Editing a minibinder against an SRPBCC family protein

The target is an SRPBCC family protein, with this sequence: MPVTVTTRIAAAPEAVWDLVADITRMGQWSPETTRCRWLTEPPGPRVGARFTGANAHRGRRWRTVCTVVAADRGREFSFDVVGAGFLAVARWTYTFRPVDGGCEVTETYTDRRGPALKLFGIAALGITDRDAHNRRTMTETLARLRAAAQA

The starting binder has this sequence: NPEAAAAIAEAIAMIIKVNQEDPETEEDDEKLVRLYDILISMADNYDAGDFDRVKELFEELKKVAN

Predicted starting complex, target first:
């Protein structure tokens, strides 16, 4: 089942979208991602563009490779993620809905692993329930994003 | 298929090892991208039952990792 977190931000949908889509600033919002870098030239948030993420949590480091799958300014920013540290294959989606006085931002994580990767992840890594962890980090991300957008 | 399953498990282990290094260059990023693309292809082919393709892809992955 997808993990979803929603918050209301008192800023225009396009303004919040611009913050999210600038992945080089992701370390300002994410409690785990320390930096991101565009791989595709020219850099920027467009469908098919790829970027890497460097991540850290409790002394563990891992790298992710991401591919933008939606970049509809003010409405949606979404990307696919592959990361070996958690054996993650997932889609992250941010949607933006105009509301009175601002924007309702929804962050969604969808596990996209096929049967083989789920099975090998259990056998090799002892996968535990990620939903509570993801919900916590996603809630923090939206809180930091809101603070920045409303500053 | 035990050979294809072993190939996927070993590919995961190799990529985890590569991830624990501290790459800072565009060359290291391209290596990581290639490794992940191959792993995803291996997993897709395993799920589709094409175990010969899994083993072929594993040989390619080993070349990229080294």
């Amino acid at each position: 089942m997808p993990v979803t977190v929603t918050t209301r931000i008192a800023a225009a949908p396009e303004a919040v979208w611009d913050l999210v889509a600038d992945i080089t600033r992701m370390g300002q919002w994410s409690p785990e991602t320390t930096r991101c870098r565009w791989l595709t030239e020219p850099p920027g948030p467009r469908v098919g563009a790829r970027f890497t993420g460097a991540n850290a949590h409790r002394g563990r480091r891992w790298r992710t490779v991401c591919t933008v799958v939606a970049a509809d300014r003010g409405r949606e920013f979404s990307f696919d993620v592959v990361g070996a540290g958690f054996l993650a294959v997932a889609r992250w989606t941010y949607t933006f809905r105009p509301v009175d006085g601002g924007c309702e931002v929804t962050e969604t994580y969808t596990d996209r692993r096929g049967p083989a990767l789920k099975l090998f992840g259990i056998a090799a890594l002892g996968i535990t329930d990620r939903d509570a962890h993801n919900r916590r980090t996603m809630t923090e991300t939206l809180a930091r994003l809101r603070a920045a957008a409303q500053a | 298929n035990p050979e294809a399953a072993a190939a996927i498990a070993e590919a995961i282990a190799m990529i985890i090892k590569v991830n624990q290094e501290d790459p800072e260059t565009e060359e290291d990023d391209e290596k990581l991208v290639r490794l992940y693309d191959i792993l995803i292809s291996m997993a897709d082919n395993y799920d589709a039952g094409d175990f010969d393709r899994v083993k072929e892809l594993f040989e390619e992955l080993k070349k990229v990792a080294n």

Every structure and outcome here is a computer prediction, with nothing measured in a lab.

Round 1. Changing the binder's Glu24 to Ser leaves predicted affinity about the same. In this loop position, glutamate only grazes target Arg35, and the shorter, neutral serine only grazes target Arg37, so there seems to be little to lose. The starting design remains the parent, the best design so far and the basis for the next comparison.

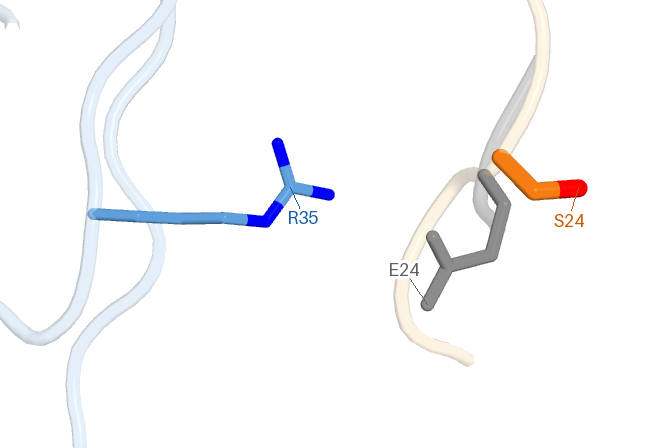
Glu24 to Ser beside target Arg35, with the old side chain in gray, the new one in orange and the target in blue. Dashes in these pictures mark polar contacts in a single prediction; the description keeps to bonds found in a majority of the models.

Round 2. Ile15 to Val, Asp29 to Thr, Asp37 to Leu and Ala43 to Val together make the modelled interaction far weaker. In the parent, Ile15 on helix 1 rests against target Ala84, and Ala43 on helix 2 against target Leu117. Also on helix 2, Asp29 forms salt bridges with target Arg37 and Arg63, and Asp37 with target Arg50. Removing both charges is a plausible cause, but the variant cannot be placed reliably on the target, and no single edit can be blamed.

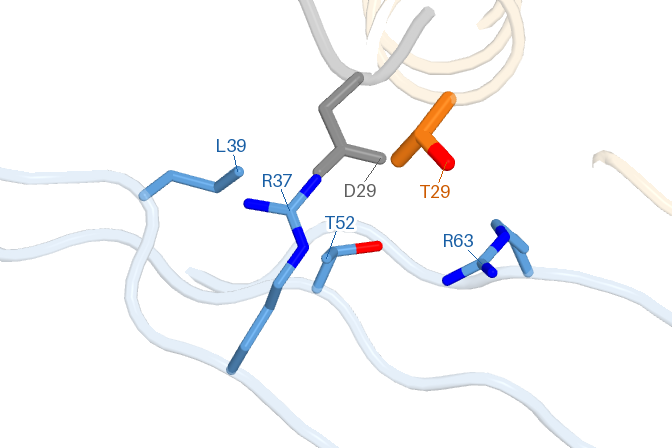
Asp29 to Thr, with target Arg37, Leu39, Thr52 and Arg63.

Round 3. With Gln20 to Trp, computed binding holds level. Near the end of helix 1, glutamine hardly reaches target Arg61, whereas the large indole ring lies against target Arg60, Arg61 and Gly85. The added contact brings no evident benefit, and the edit is dropped.

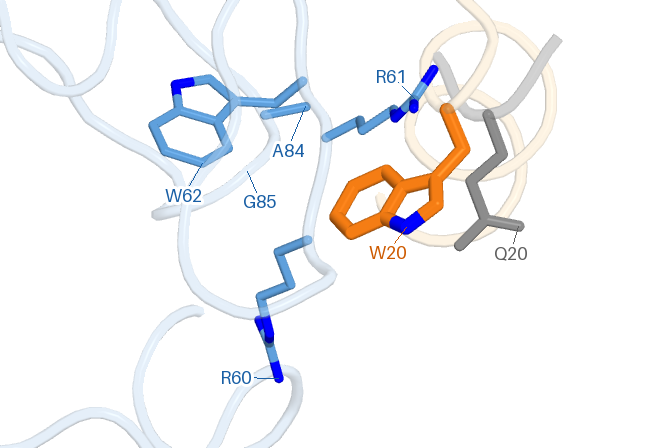
Gln20 to Trp, with target Arg60, Arg61, Trp62, Ala84 and Gly85.

Round 4. Asp37 to Leu, on its own, is disfavored by the calculation. Leucine cannot replace the salt bridge to target Arg50 and finds no lasting partner. The binder's Ile16, Leu32 and Tyr36 also lose some packing. An acid appears to suit this spot better than a hydrocarbon, and Asp37 stays.

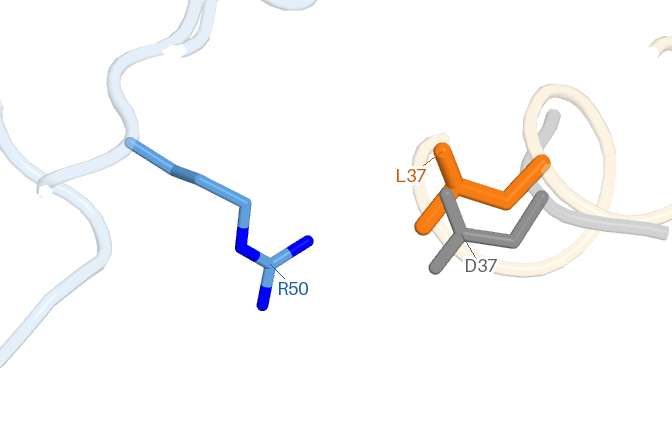
Asp37 to Leu beside target Arg50.

Round 5. Leu32 to Ile, in helix 2, raises predicted affinity. Leucine touches target Arg63 and Val65, while isoleucine, which branches closer to the backbone, keeps only Arg63. Elsewhere, the binder's Gln20 gains a hydrogen bond to the backbone of target Gly59, and target Arg61 gains a hydrogen bond with the binder's Asp22 backbone and a salt bridge with its Glu24. Binder Ile15 and Ile16 leave target Ala84. The new shape may let the binder settle in a way that favors these polar contacts. This variant becomes the parent.

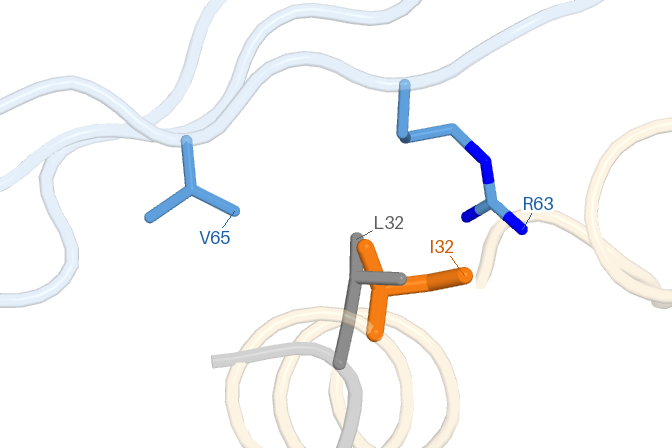
Leu32 to Ile, with target Arg63 and Val65.

Round 6. Shortening Ile32 to Val makes no appreciable difference to the modelled interaction. Both side chains lean on target Arg63, and both branch at the beta carbon, which suggests that shape matters more than length here. The parent keeps Ile32.

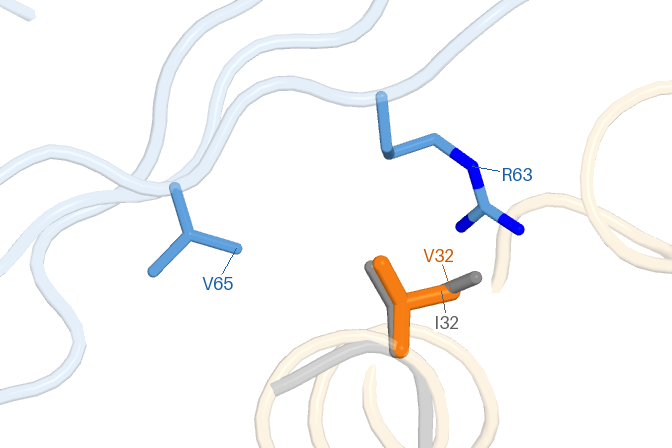
Ile32 to Val, with target Arg63 and Val65.

Round 7. After Val33 to Ala, the modelled interface improves. This helix 2 position contacts target Val65 with either side chain, and binder Gln20 loses its hydrogen bond to target Gly59, so the contacts do not explain the gain. Alanine may fit the space more easily, and it generally favors a helix more than valine does. Ala33 is carried forward alongside Ile32.

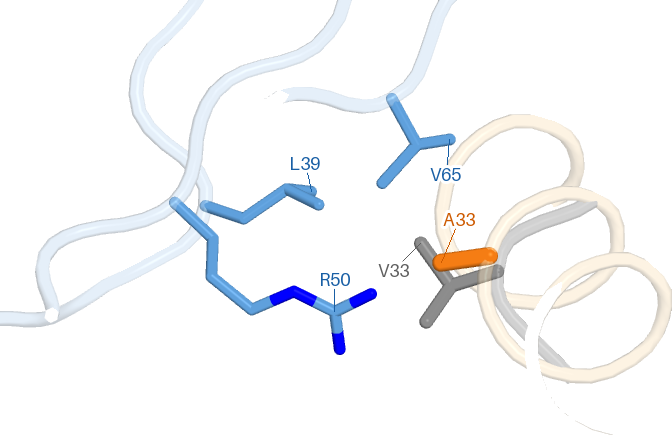
Val33 to Ala, with target Leu39, Arg50 and Val65.

Round 8. Asn19 to Asp, Gln20 to Glu, Glu21 to Asp and Pro23 to Glu leave computed binding essentially unchanged. These edits add negative charge where helix 1 runs into the loop. Binder Asp19 and Asp22 gain salt bridges to target Arg63, and Glu24 gains one to target Arg35, but binder Asp28 loses its own to Arg63. The acids may partly be competing for the same arginine. None of the edits is kept.

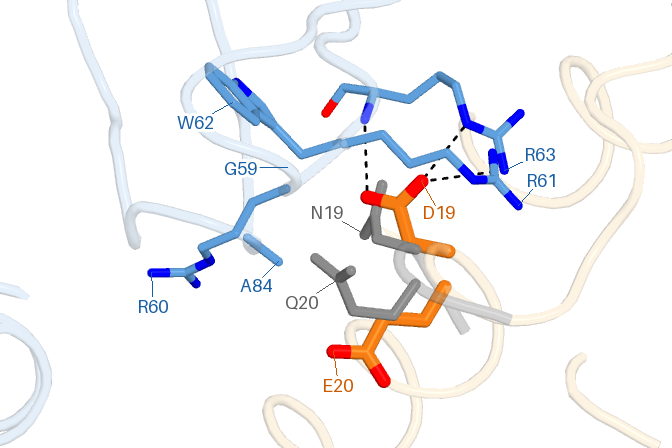
Asn19 to Asp and Gln20 to Glu, with target Gly59 through Arg63 and Ala84.

Round 9. When Asn19 to Asp is made alone, predicted affinity falls. Like asparagine, aspartate lies against target Trp62 and hydrogen-bonds to the backbone of target Arg63, and it adds a salt bridge to that arginine. However, the binder's Asp22 loses its backbone hydrogen bond to target Arg61, and Glu24 stops packing there. The new charge pair may not repay this disturbance of the loop, and Asn19 stays.

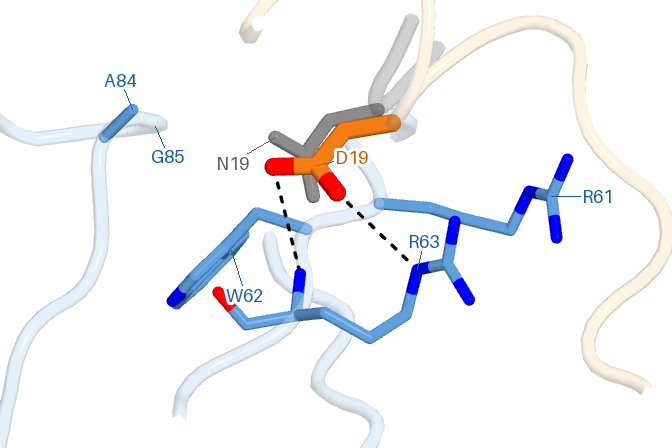
Asn19 to Asp, with target Arg61, Trp62, Arg63, Ala84 and Gly85.

Round 10. Combining Asn19 to Tyr, Glu24 to Tyr, Ile40 to Val and Asp47 to Trp sends computed binding sharply down. The aromatic rings all find target surface, but polar contacts disappear. Position 19 loses its hydrogen bond to the backbone of target Arg63, position 24 its salt bridge to target Arg61, and position 47 its hydrogen bond to the backbone of target Ala116. Val40 still meets target Val82. Trading polar contacts for bulk probably hurts, though the edits cannot be separated, and all are discarded.

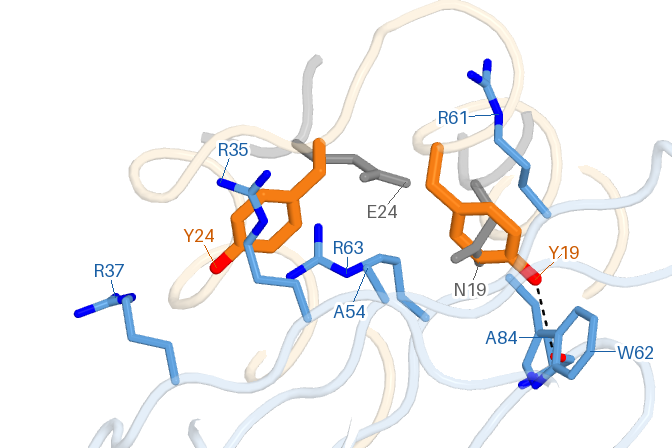
Asn19 to Tyr and Glu24 to Tyr, with target Arg35, Ala54, Arg61, Trp62 and Arg63.

Round 11. Asp29 to Asn weakens the modelled interaction. The parent's aspartate pairs with target Arg35, Arg37 and Arg63 and hydrogen-bonds to target Thr52, whereas asparagine merely rests against Thr52. Because the two side chains are nearly the same size, the comparison points to the negative charge as what this arginine cluster needs. Asp29 is retained.

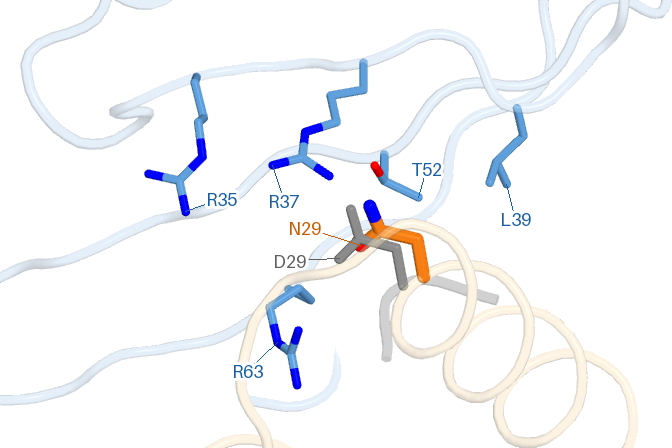
Asp29 to Asn, with target Arg35, Arg37, Leu39, Thr52 and Arg63.

Round 12. Pro2 to Lys, Ile8 to Leu, Gln20 to Glu and Ala33 to Val are disfavored by the calculation as a set. Position 2 has no stable target contact either way, while positions 8 and 33 stay against target Phe120 and Val65, respectively. Position 20 loses its hydrogen bonds with target Arg61, and binder Glu24 loses its salt bridge there. Undoing round 7 probably contributes, as may the changes around Arg61. The parent stands.

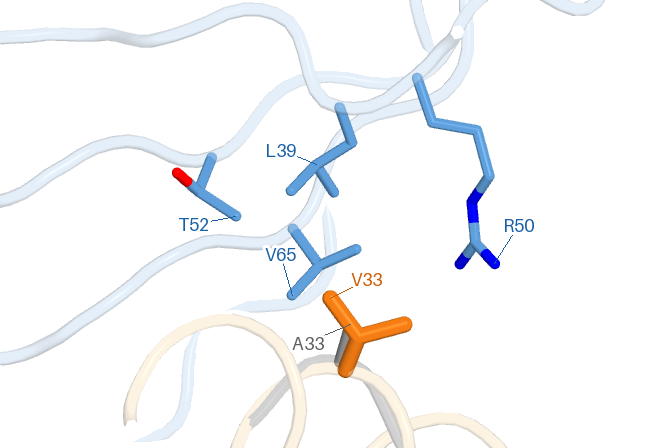
Ala33 to Val, with target Leu39, Arg50, Thr52 and Val65.

Round 13. With Ile12 to Met, Asn19 to Gln, Gln20 to Leu and Asp29 to Leu, the modelled interface deteriorates. Met12 preserves the contacts with target Leu87 and Phe120, and Gln19 those with target Trp62 and Arg63. Leu20 can hydrogen-bond to target Arg61 only through its own backbone. Leu29 sits against target Arg37, Leu39, Thr52 and Arg63 but offers the arginines no opposite charge, a likely cost given round 11. These edits are set aside.

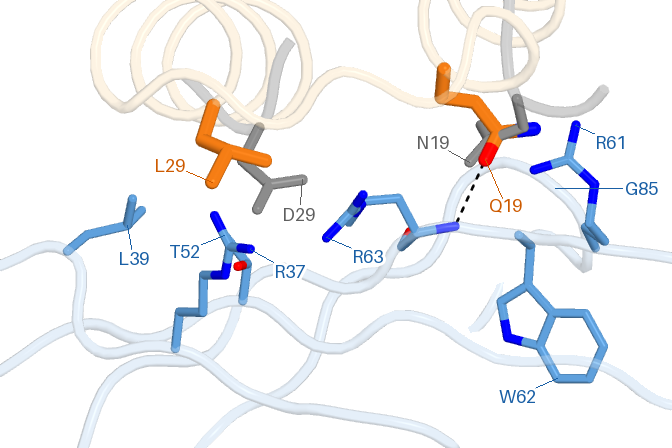
Asp29 to Leu and Asn19 to Gln, with target Arg37, Leu39, Thr52, Trp62 and Arg63.

Round 14. Ala33 to Ile lowers predicted affinity. The larger side chain reaches target Leu39 as well as Val65, but binder Asp29 loses its hydrogen bond to target Thr52, and binder Asp37 its salt bridge to target Arg50. These aspartates lie one helical turn to either side, so bulk between them may push them off their partners. Ala33 remains.

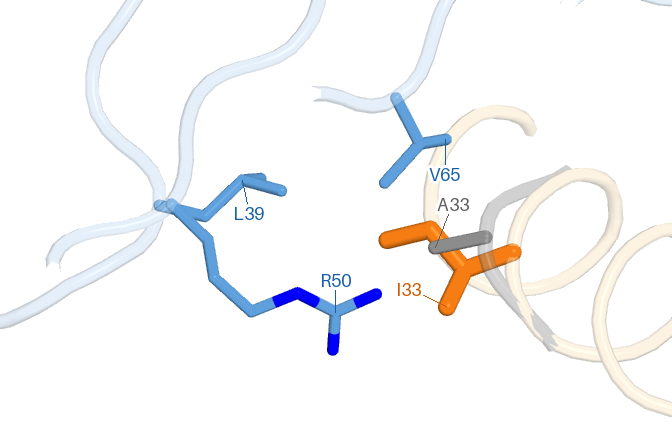
Ala33 to Ile, with target Leu39, Arg50 and Val65.

Round 15. On changing Ala33 to Asp, the modelled interaction gets much weaker. Aspartate forms a salt bridge with target Arg50, yet it also lies against the nonpolar target Val65, where stripping water from a charge is probably costly. The binder's loop also loses backbone hydrogen bonds to target Arg35 and Arg61. The parent is unchanged.

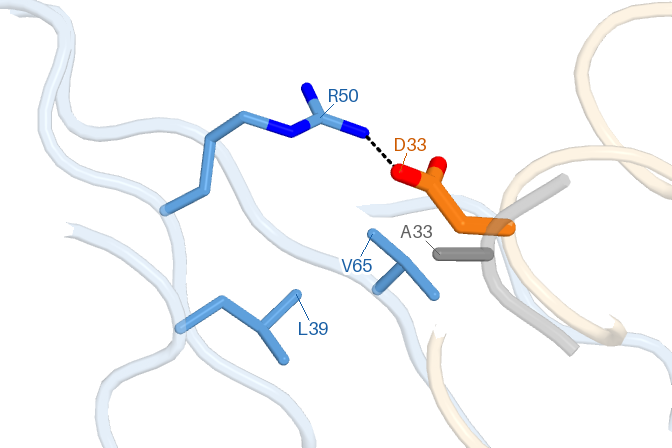
Ala33 to Asp, with target Leu39, Arg50 and Val65.

Round 16. Ile8 to Leu, Asp28 to Ser, Glu30 to His and Ile40 to Val are made together, and computed binding goes up. Leu8 and Val40 maintain the hydrophobic contacts with target Phe120 and Val82, respectively. Early in helix 2, Ser28 replaces a salt bridge to target Arg63 with a hydrogen bond, and His30 settles against target Leu39, which glutamate only brushed. Binder Ala9 takes over from Ala5 at target Phe120. The packing at position 30 may help, but no edit is isolated, and all four are kept.

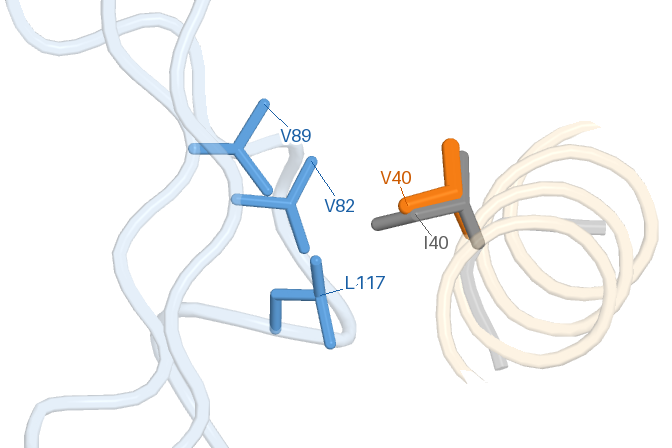
Ile40 to Val, with target Val82, Val89 and Leu117.

The round 16 design is the best of the series, with predicted binding far stronger than that of the start. It carries Leu8, Ser28, His30, Ile32, Ala33 and Val40, and its interface is modelled with confidence.

Its sequence is: NPEAAAALAEAIAMIIKVNQEDPETEESDHKIARLYDILVSMADNYDAGDFDRVKELFEELKKVAN

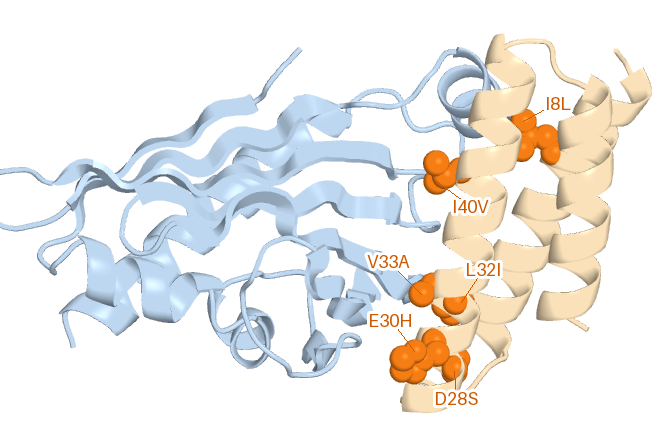
The final complex, with the target in pale blue, the binder in pale orange and the side chains that differ from the start as orange spheres.

Against this target, the predictions favor acids placed precisely opposite its arginines: binder Asp29 at target Arg35, Arg37 and Arg63, and binder Asp37 at target Arg50. Between those acids they favor a beta-branched Ile or Val at position 32 and a small alanine at 33. Neutral Asn19 suits the backbone of target Arg63, while binder Gln20 and Glu24 engage target Arg61.

The rest of the modelled interface is largely hydrophobic. Binder positions 8, 9 and 12 cover target Phe120, position 40 meets target Val82, and position 43 meets target Leu117. Binder Tyr36 and Asp47 add hydrogen bonds to the target's backbone, though neither is tested by a single edit. The calculations argue against neutralizing positions 29 or 37, putting bulk or an acid at 33, making 19 acidic on its own, and replacing several polar contacts with aromatic rings at once.